# Nanobody edits against a Celerinatantimonas secretion chaperone

The target was a flagellar biosynthesis/type III secretory pathway chaperone from Celerinatantimonas.

Target sequence: MLESLLTQQQQLLEKLMQALQEEQQVLAERNIDGINAIAQQKNILLEQLNENDHLIEAHPKRQLLTSEPQLIAKRKQLTKMLSVCQQANTINGRIIKASSEEVEKLAHQMNHLMQQTSMTYDKAGRQHTASRHGKSFKA

Starting nanobody, numbered sequentially along the chain: QVQLVESGGGLVQAGGSLRLSCAASGIDISSLDMAWYRQDPGKQRALVARITSGGSTDYDDSVKGRFTISRDNAKNTVHLQMNSLKPEDTAVYYCNAFTYLRDEHYWGQGTQVTVSS

All structures and outcomes here came from structure prediction, and no binding was measured.

## CDR1 and CDR3

The first variant combined S to R at position 30, S to N at position 31 and D to E at position 103. In the starting binder, S30 had no steady contact, S31 rested against target E57, and D103 touched target T66 and formed a salt bridge with R75.

Computed binding went up, and this variant became the parent. In a shifted pose, R30 paired with target E51 and contacted H54, while N31 hydrogen-bonded to target N50 and the H54 backbone. E103 kept its salt bridge and also packed against R75. Binder D28 and S53 gained hydrogen bonds to target N50 and the E57 backbone, respectively. The longer polar side chains probably reached more partners, though no single edit could be credited.

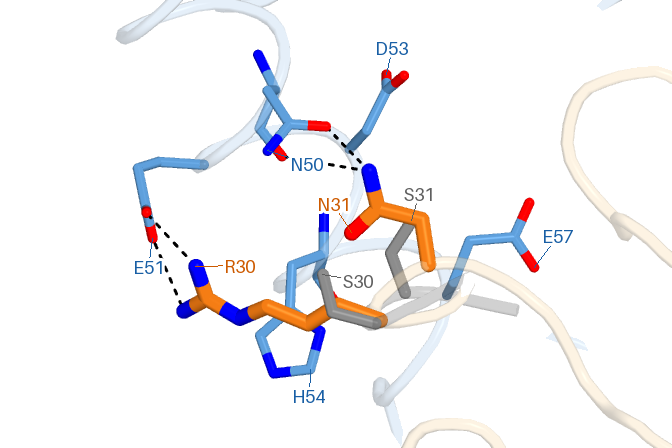
Edits at binder positions 30 and 31 near target N50, E51 and H54, with the old binder laid onto the new pose, old side chains gray, new ones orange and target residues blue. Throughout, dashed lines are the polar contacts of just the one model drawn; the text follows the consensus of the predictions, so the two can differ.

## The CDR3 contact with target E57

The next edit was T to R at position 99, where the threonine hydrogen-bonded to target E57. It was predicted to destabilize the complex severely, and no reliable pose emerged. Arginine might seem a natural partner for glutamate, but it was probably too long for this spot.

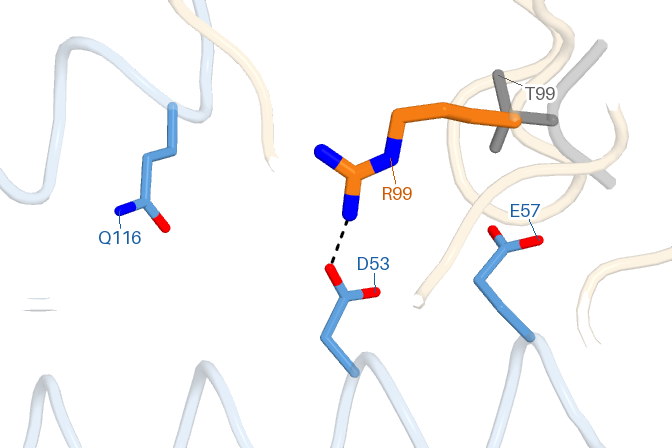
T to R at binder position 99, with target D53, E57 and Q116.

Another variant changed the same hydrogen-bonding residue, T to S at position 99. Computed binding stayed about level, and the parent was kept. Serine preserved the bond to target E57, although the pose shifted and binder Y100 lost touch with target L65. Threonine's methyl group seemed dispensable.

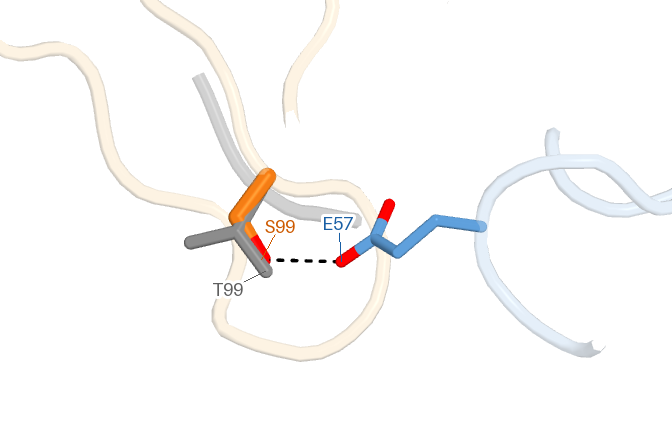
T to S at binder position 99, beside target E57.

T to S at position 99 was then paired with L to M at position 101. Alongside T99's bond to target E57, L101 had packed against target D53 and I56 and bonded to E57 through its backbone.

The pair was predicted to stabilize the complex and was carried forward. The pose moved, both bonds to E57 survived, and M101 lay against target L6, I56, E57, L65, R75 and L78. Binder N31 gained a hydrogen bond to target D53, while Y100 again left L65. Since serine alone had been neutral, methionine likely supplied the gain, its flexible, unbranched chain reaching further into a largely hydrophobic patch.

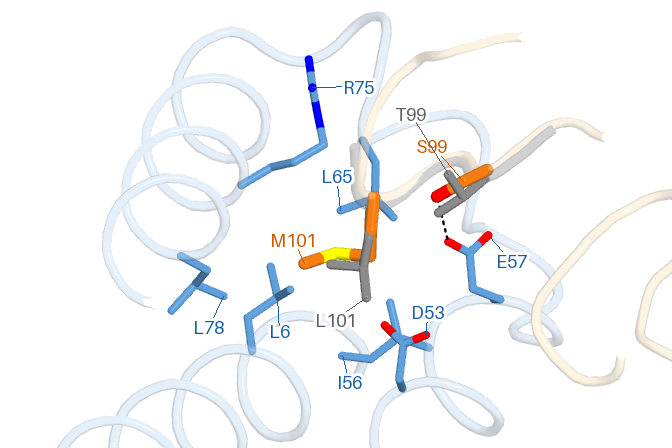
Edits at binder positions 99 and 101, with target L6, I56, E57, L65, R75 and L78.

Next came R to E at position 30 with S to G at position 99. R30 had formed the salt bridge with target E51, and S99 the hydrogen bond to E57. Computed binding fell sharply, leaving no trustworthy pose. Glutamate would face another acid and glycine has no hydroxyl to offer, so either could have been responsible.

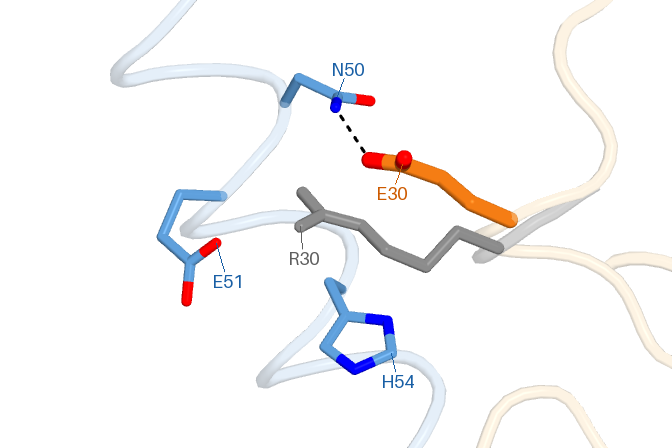
R to E at binder position 30, with target N50, E51 and H54.

## CDR2 and the neighboring loops

G to L at position 54 was tested with M to S at position 101. G54 only grazed target A58, whereas M101 occupied the hydrophobic patch. The prediction was a heavily destabilized complex, with no dependable placement of the binder. Serine would leave the patch mostly empty, although leucine might also have crowded CDR2.

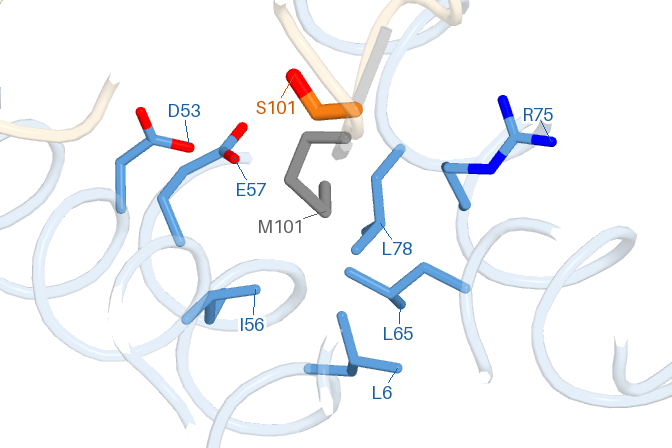
M to S at binder position 101, laid onto the parent's pose, with target L6, I56, L65 and L78.

One variant made T to V at position 52, S to Y at position 53 and G to F at position 54. T52 and G54 had brushed target R62 and A58, respectively, and S53 had hydrogen-bonded to R62 and the E57 backbone.

Computed binding went down, so the parent stayed. The nanobody took a different pose, with Y53 against target M17, Q21 and V84, and F54 against V84, Q87, A88 and I91. The aromatic rings may have suited that surface while fitting the original site poorly.

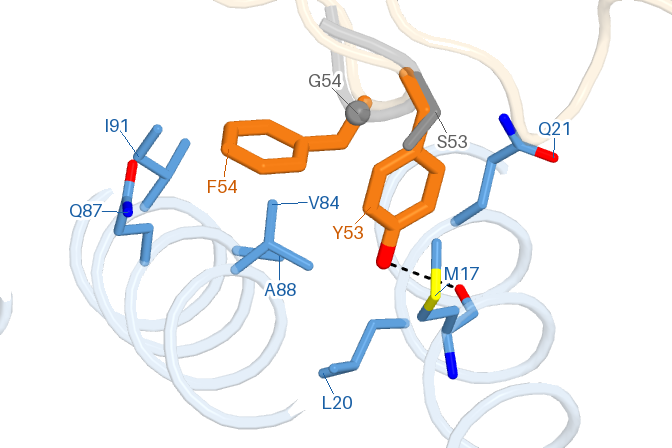
Edits at binder positions 53 and 54, with the old binder laid onto the new pose near target M17, Q21, V84 and I91.

## Around target R75 and R62

E to H at position 103 replaced the residue that touched target T66 and paired with R75. This edit alone sent computed binding far down, and no pose could be assigned with confidence. Histidine is shorter and carries no negative charge, so the loss of the salt bridge was the likely cause.

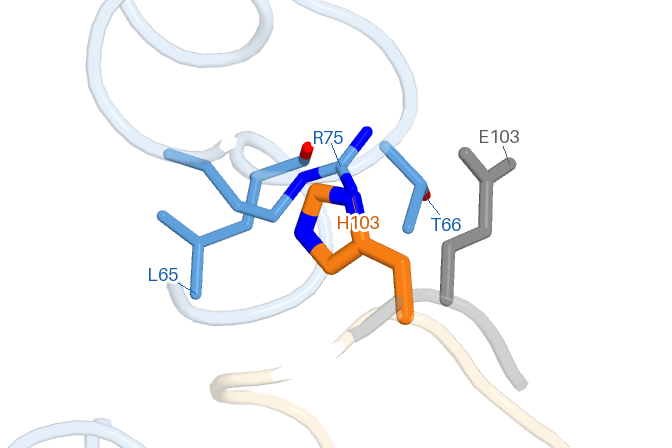
E to H at binder position 103, laid onto the parent's pose, with target L65, T66 and R75.

The following variant carried D to H at position 33, G to S at position 54 and R to G at position 102. D33 had formed a salt bridge with target R62. G54 had only skimmed target A58, as R102 had D53, E57, R75 and L82.

Together the edits were predicted to destabilize the complex greatly, and the pose became uncertain. Losing the acid opposite R62 plausibly contributed, but a new glycine could also have loosened CDR3.

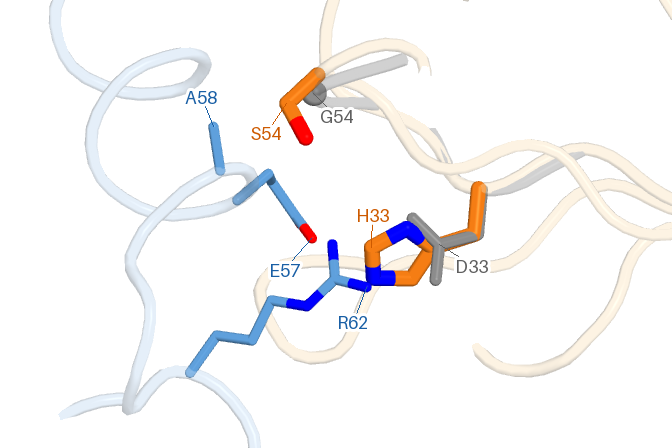
Edits at binder positions 33 and 54, laid onto the parent's pose, with target E57, A58 and R62.

## Position 34 in CDR1

M to V at position 34 changed a residue with no steady target contact. Up went computed binding, and the variant became the parent. Valine made no steady contact either. Binder D28 now packed against target N50, and S53 against E57, though S53 lost its hydrogen bonds to E57 and R62.

These contacts did not clearly explain the gain. Position 34 usually points into the nanobody core, so valine may have adjusted how CDR1 sat.

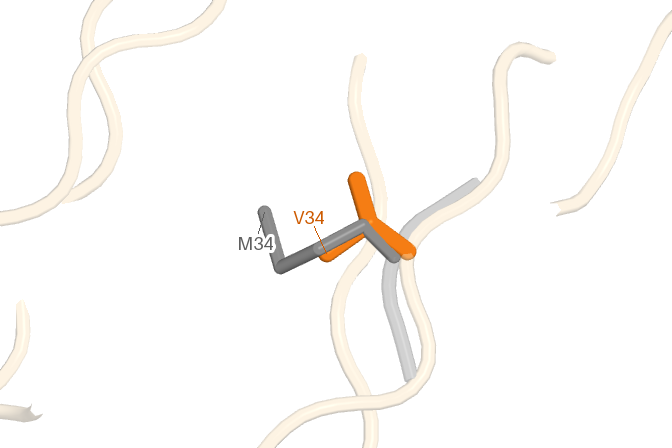
M to V at binder position 34, with no target residue close enough to draw.

## Polar contacts across the loops

D to E at position 33, S to K at position 53 and S to D at position 99 came together. D33 had paired with target R62, S53 had rested on E57 and A58, and S99 had bonded to E57. A steep drop in computed binding followed, with no credible pose. Aspartate beside target E57 and lysine near R62 could each have brought like charges together, and the longer acid might have misaligned the salt bridge.

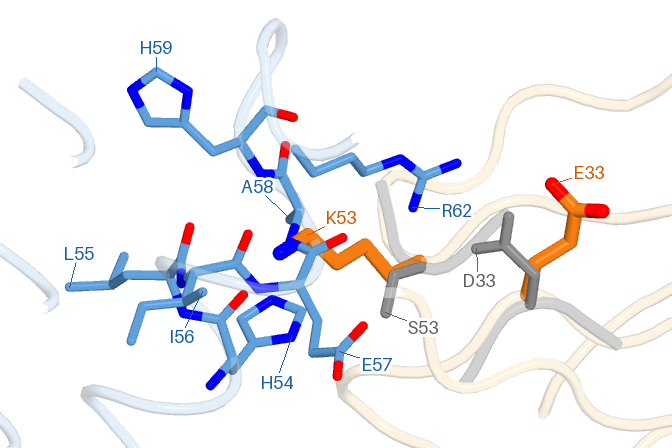
Edits at binder positions 33 and 53, laid onto the parent's pose, with target E57, A58 and R62.

Another variant joined N to Y at position 31, Y to E at position 100 and E to L at position 103. N31 had hydrogen-bonded to target N50, D53 and the H54 backbone. Y100 had packed against target R62 and Q63 and bonded to E57 through its backbone, while E103 paired with R75.

The complex was predicted to be far less stable, and the binder had no convincing pose. Removing the acid at 103 might have sufficed, judging by the histidine variant, so the other edits could not be assessed.

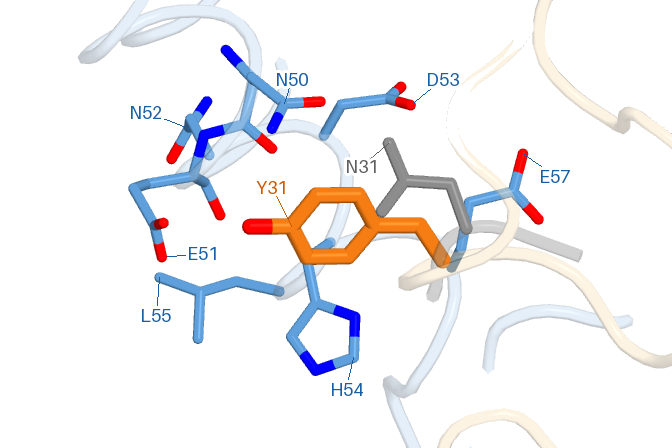
N to Y at binder position 31, laid onto the parent's pose, with target N50, D53 and H54.

D to S at position 28 and D to S at position 33 replaced a hydrogen-bond partner of target N50 and the salt-bridge partner of R62. Computed binding declined, and neither edit was kept. Neither serine held a steady contact, probably being too short and, for R62, lacking the charge. New hydrogen bonds from binder N31 to the target H54 side chain, replacing its backbone bond, and from S53 to the A58 backbone apparently did not compensate.

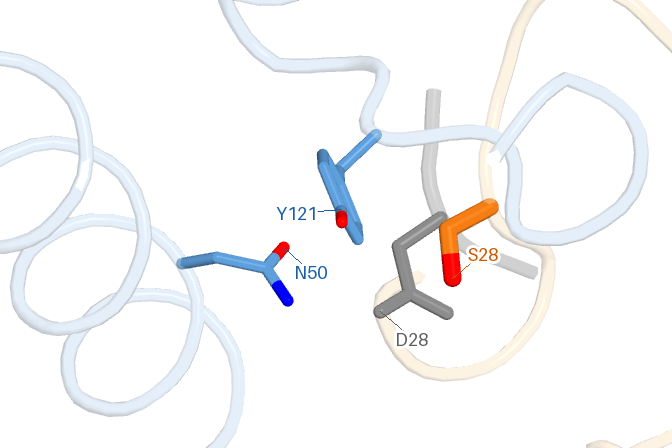
D to S at binder position 28, with target N50 and Y121.

S to L at position 99 swapped out the hydroxyl bonded to target E57. The edit was predicted to destabilize the complex by a wide margin. The pose shifted, L99 lay against target S118, and binder D28 and N31 lost contacts with target N50. Leucine's side chain cannot hydrogen-bond, and its bulk probably displaced the binder.

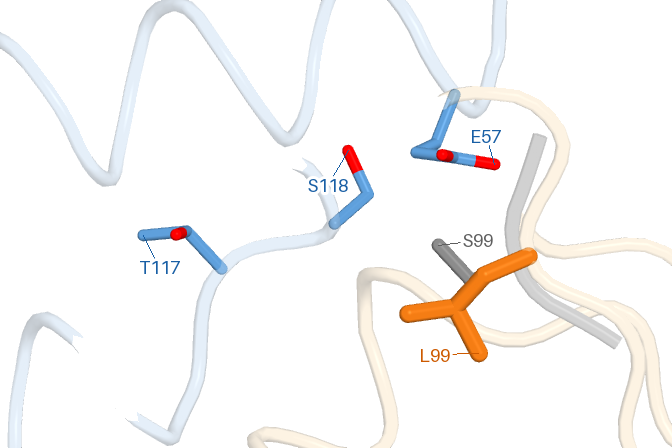
S to L at binder position 99, with the old binder laid onto the new pose near target E57, T117 and S118.

N to T at position 31 was combined with Y to T at position 100. N31 had bonded to target N50, D53 and H54, and Y100 had lain against R62 and Q63. Computed binding dropped a long way, with no reliable pose. Threonine probably offered too little of both the amide's hydrogen bonding and the ring's packing surface, though the edits were not separated.

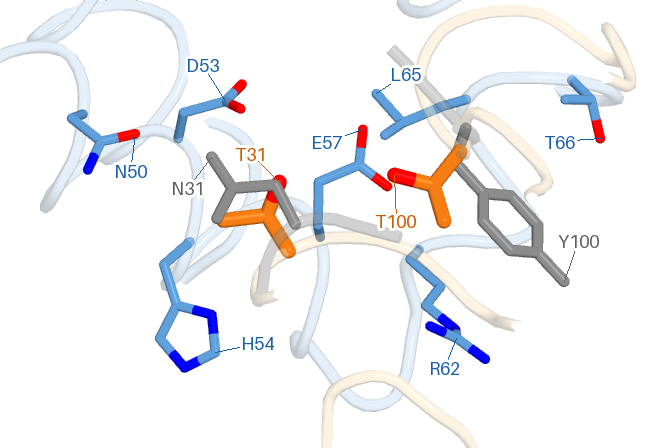
Edits at binder positions 31 and 100, laid onto the parent's pose, with target N50, D53, H54 and R62.

## The interface as a whole

The best design was the variant that introduced V34, which also carried R30, N31, S99, M101 and E103. Its computed binding was far above that of the start, though its predicted interface was only moderately confident.

Final sequence: QVQLVESGGGLVQAGGSLRLSCAASGIDIRNLDVAWYRQDPGKQRALVARITSGGSTDYDDSVKGRFTISRDNAKNTVHLQMNSLKPEDTAVYYCNAFSYMREEHYWGQGTQVTVSS

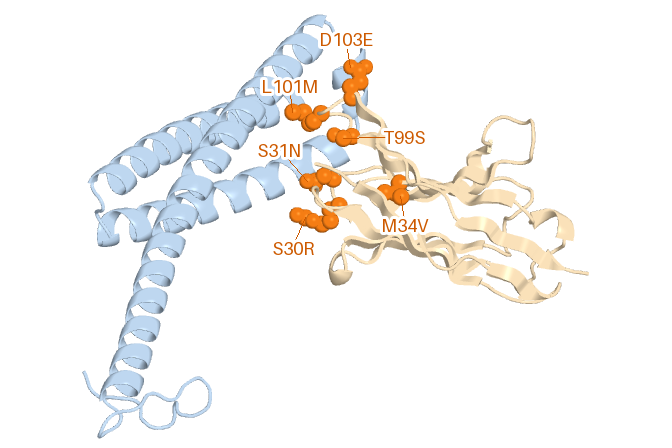
The final complex, with the target pale blue, the binder pale orange and side chains that differ from the start as orange spheres.

The predictions favored a binder whose CDR1 and CDR3 gripped the target helices around E57. CDR3 did best with a small hydroxyl side chain at 99 for target E57, methionine at 101 for the patch formed by L6, I56, L65 and L78, and an acid at 103 for R75. Valine was favored at binder position 34, outside the contact surface.

With support only from combined edits, the predictions also favored binder D28 and N31 near target N50, R30 opposite E51, D33 opposite R62, and Y100 against R62 and Q63. They argued against bulky residues at 99, removing the salt bridges, and aromatic pairs at binder positions 53 and 54. Binder R50 remained close to target R62, a like-charge pairing that no variant tested.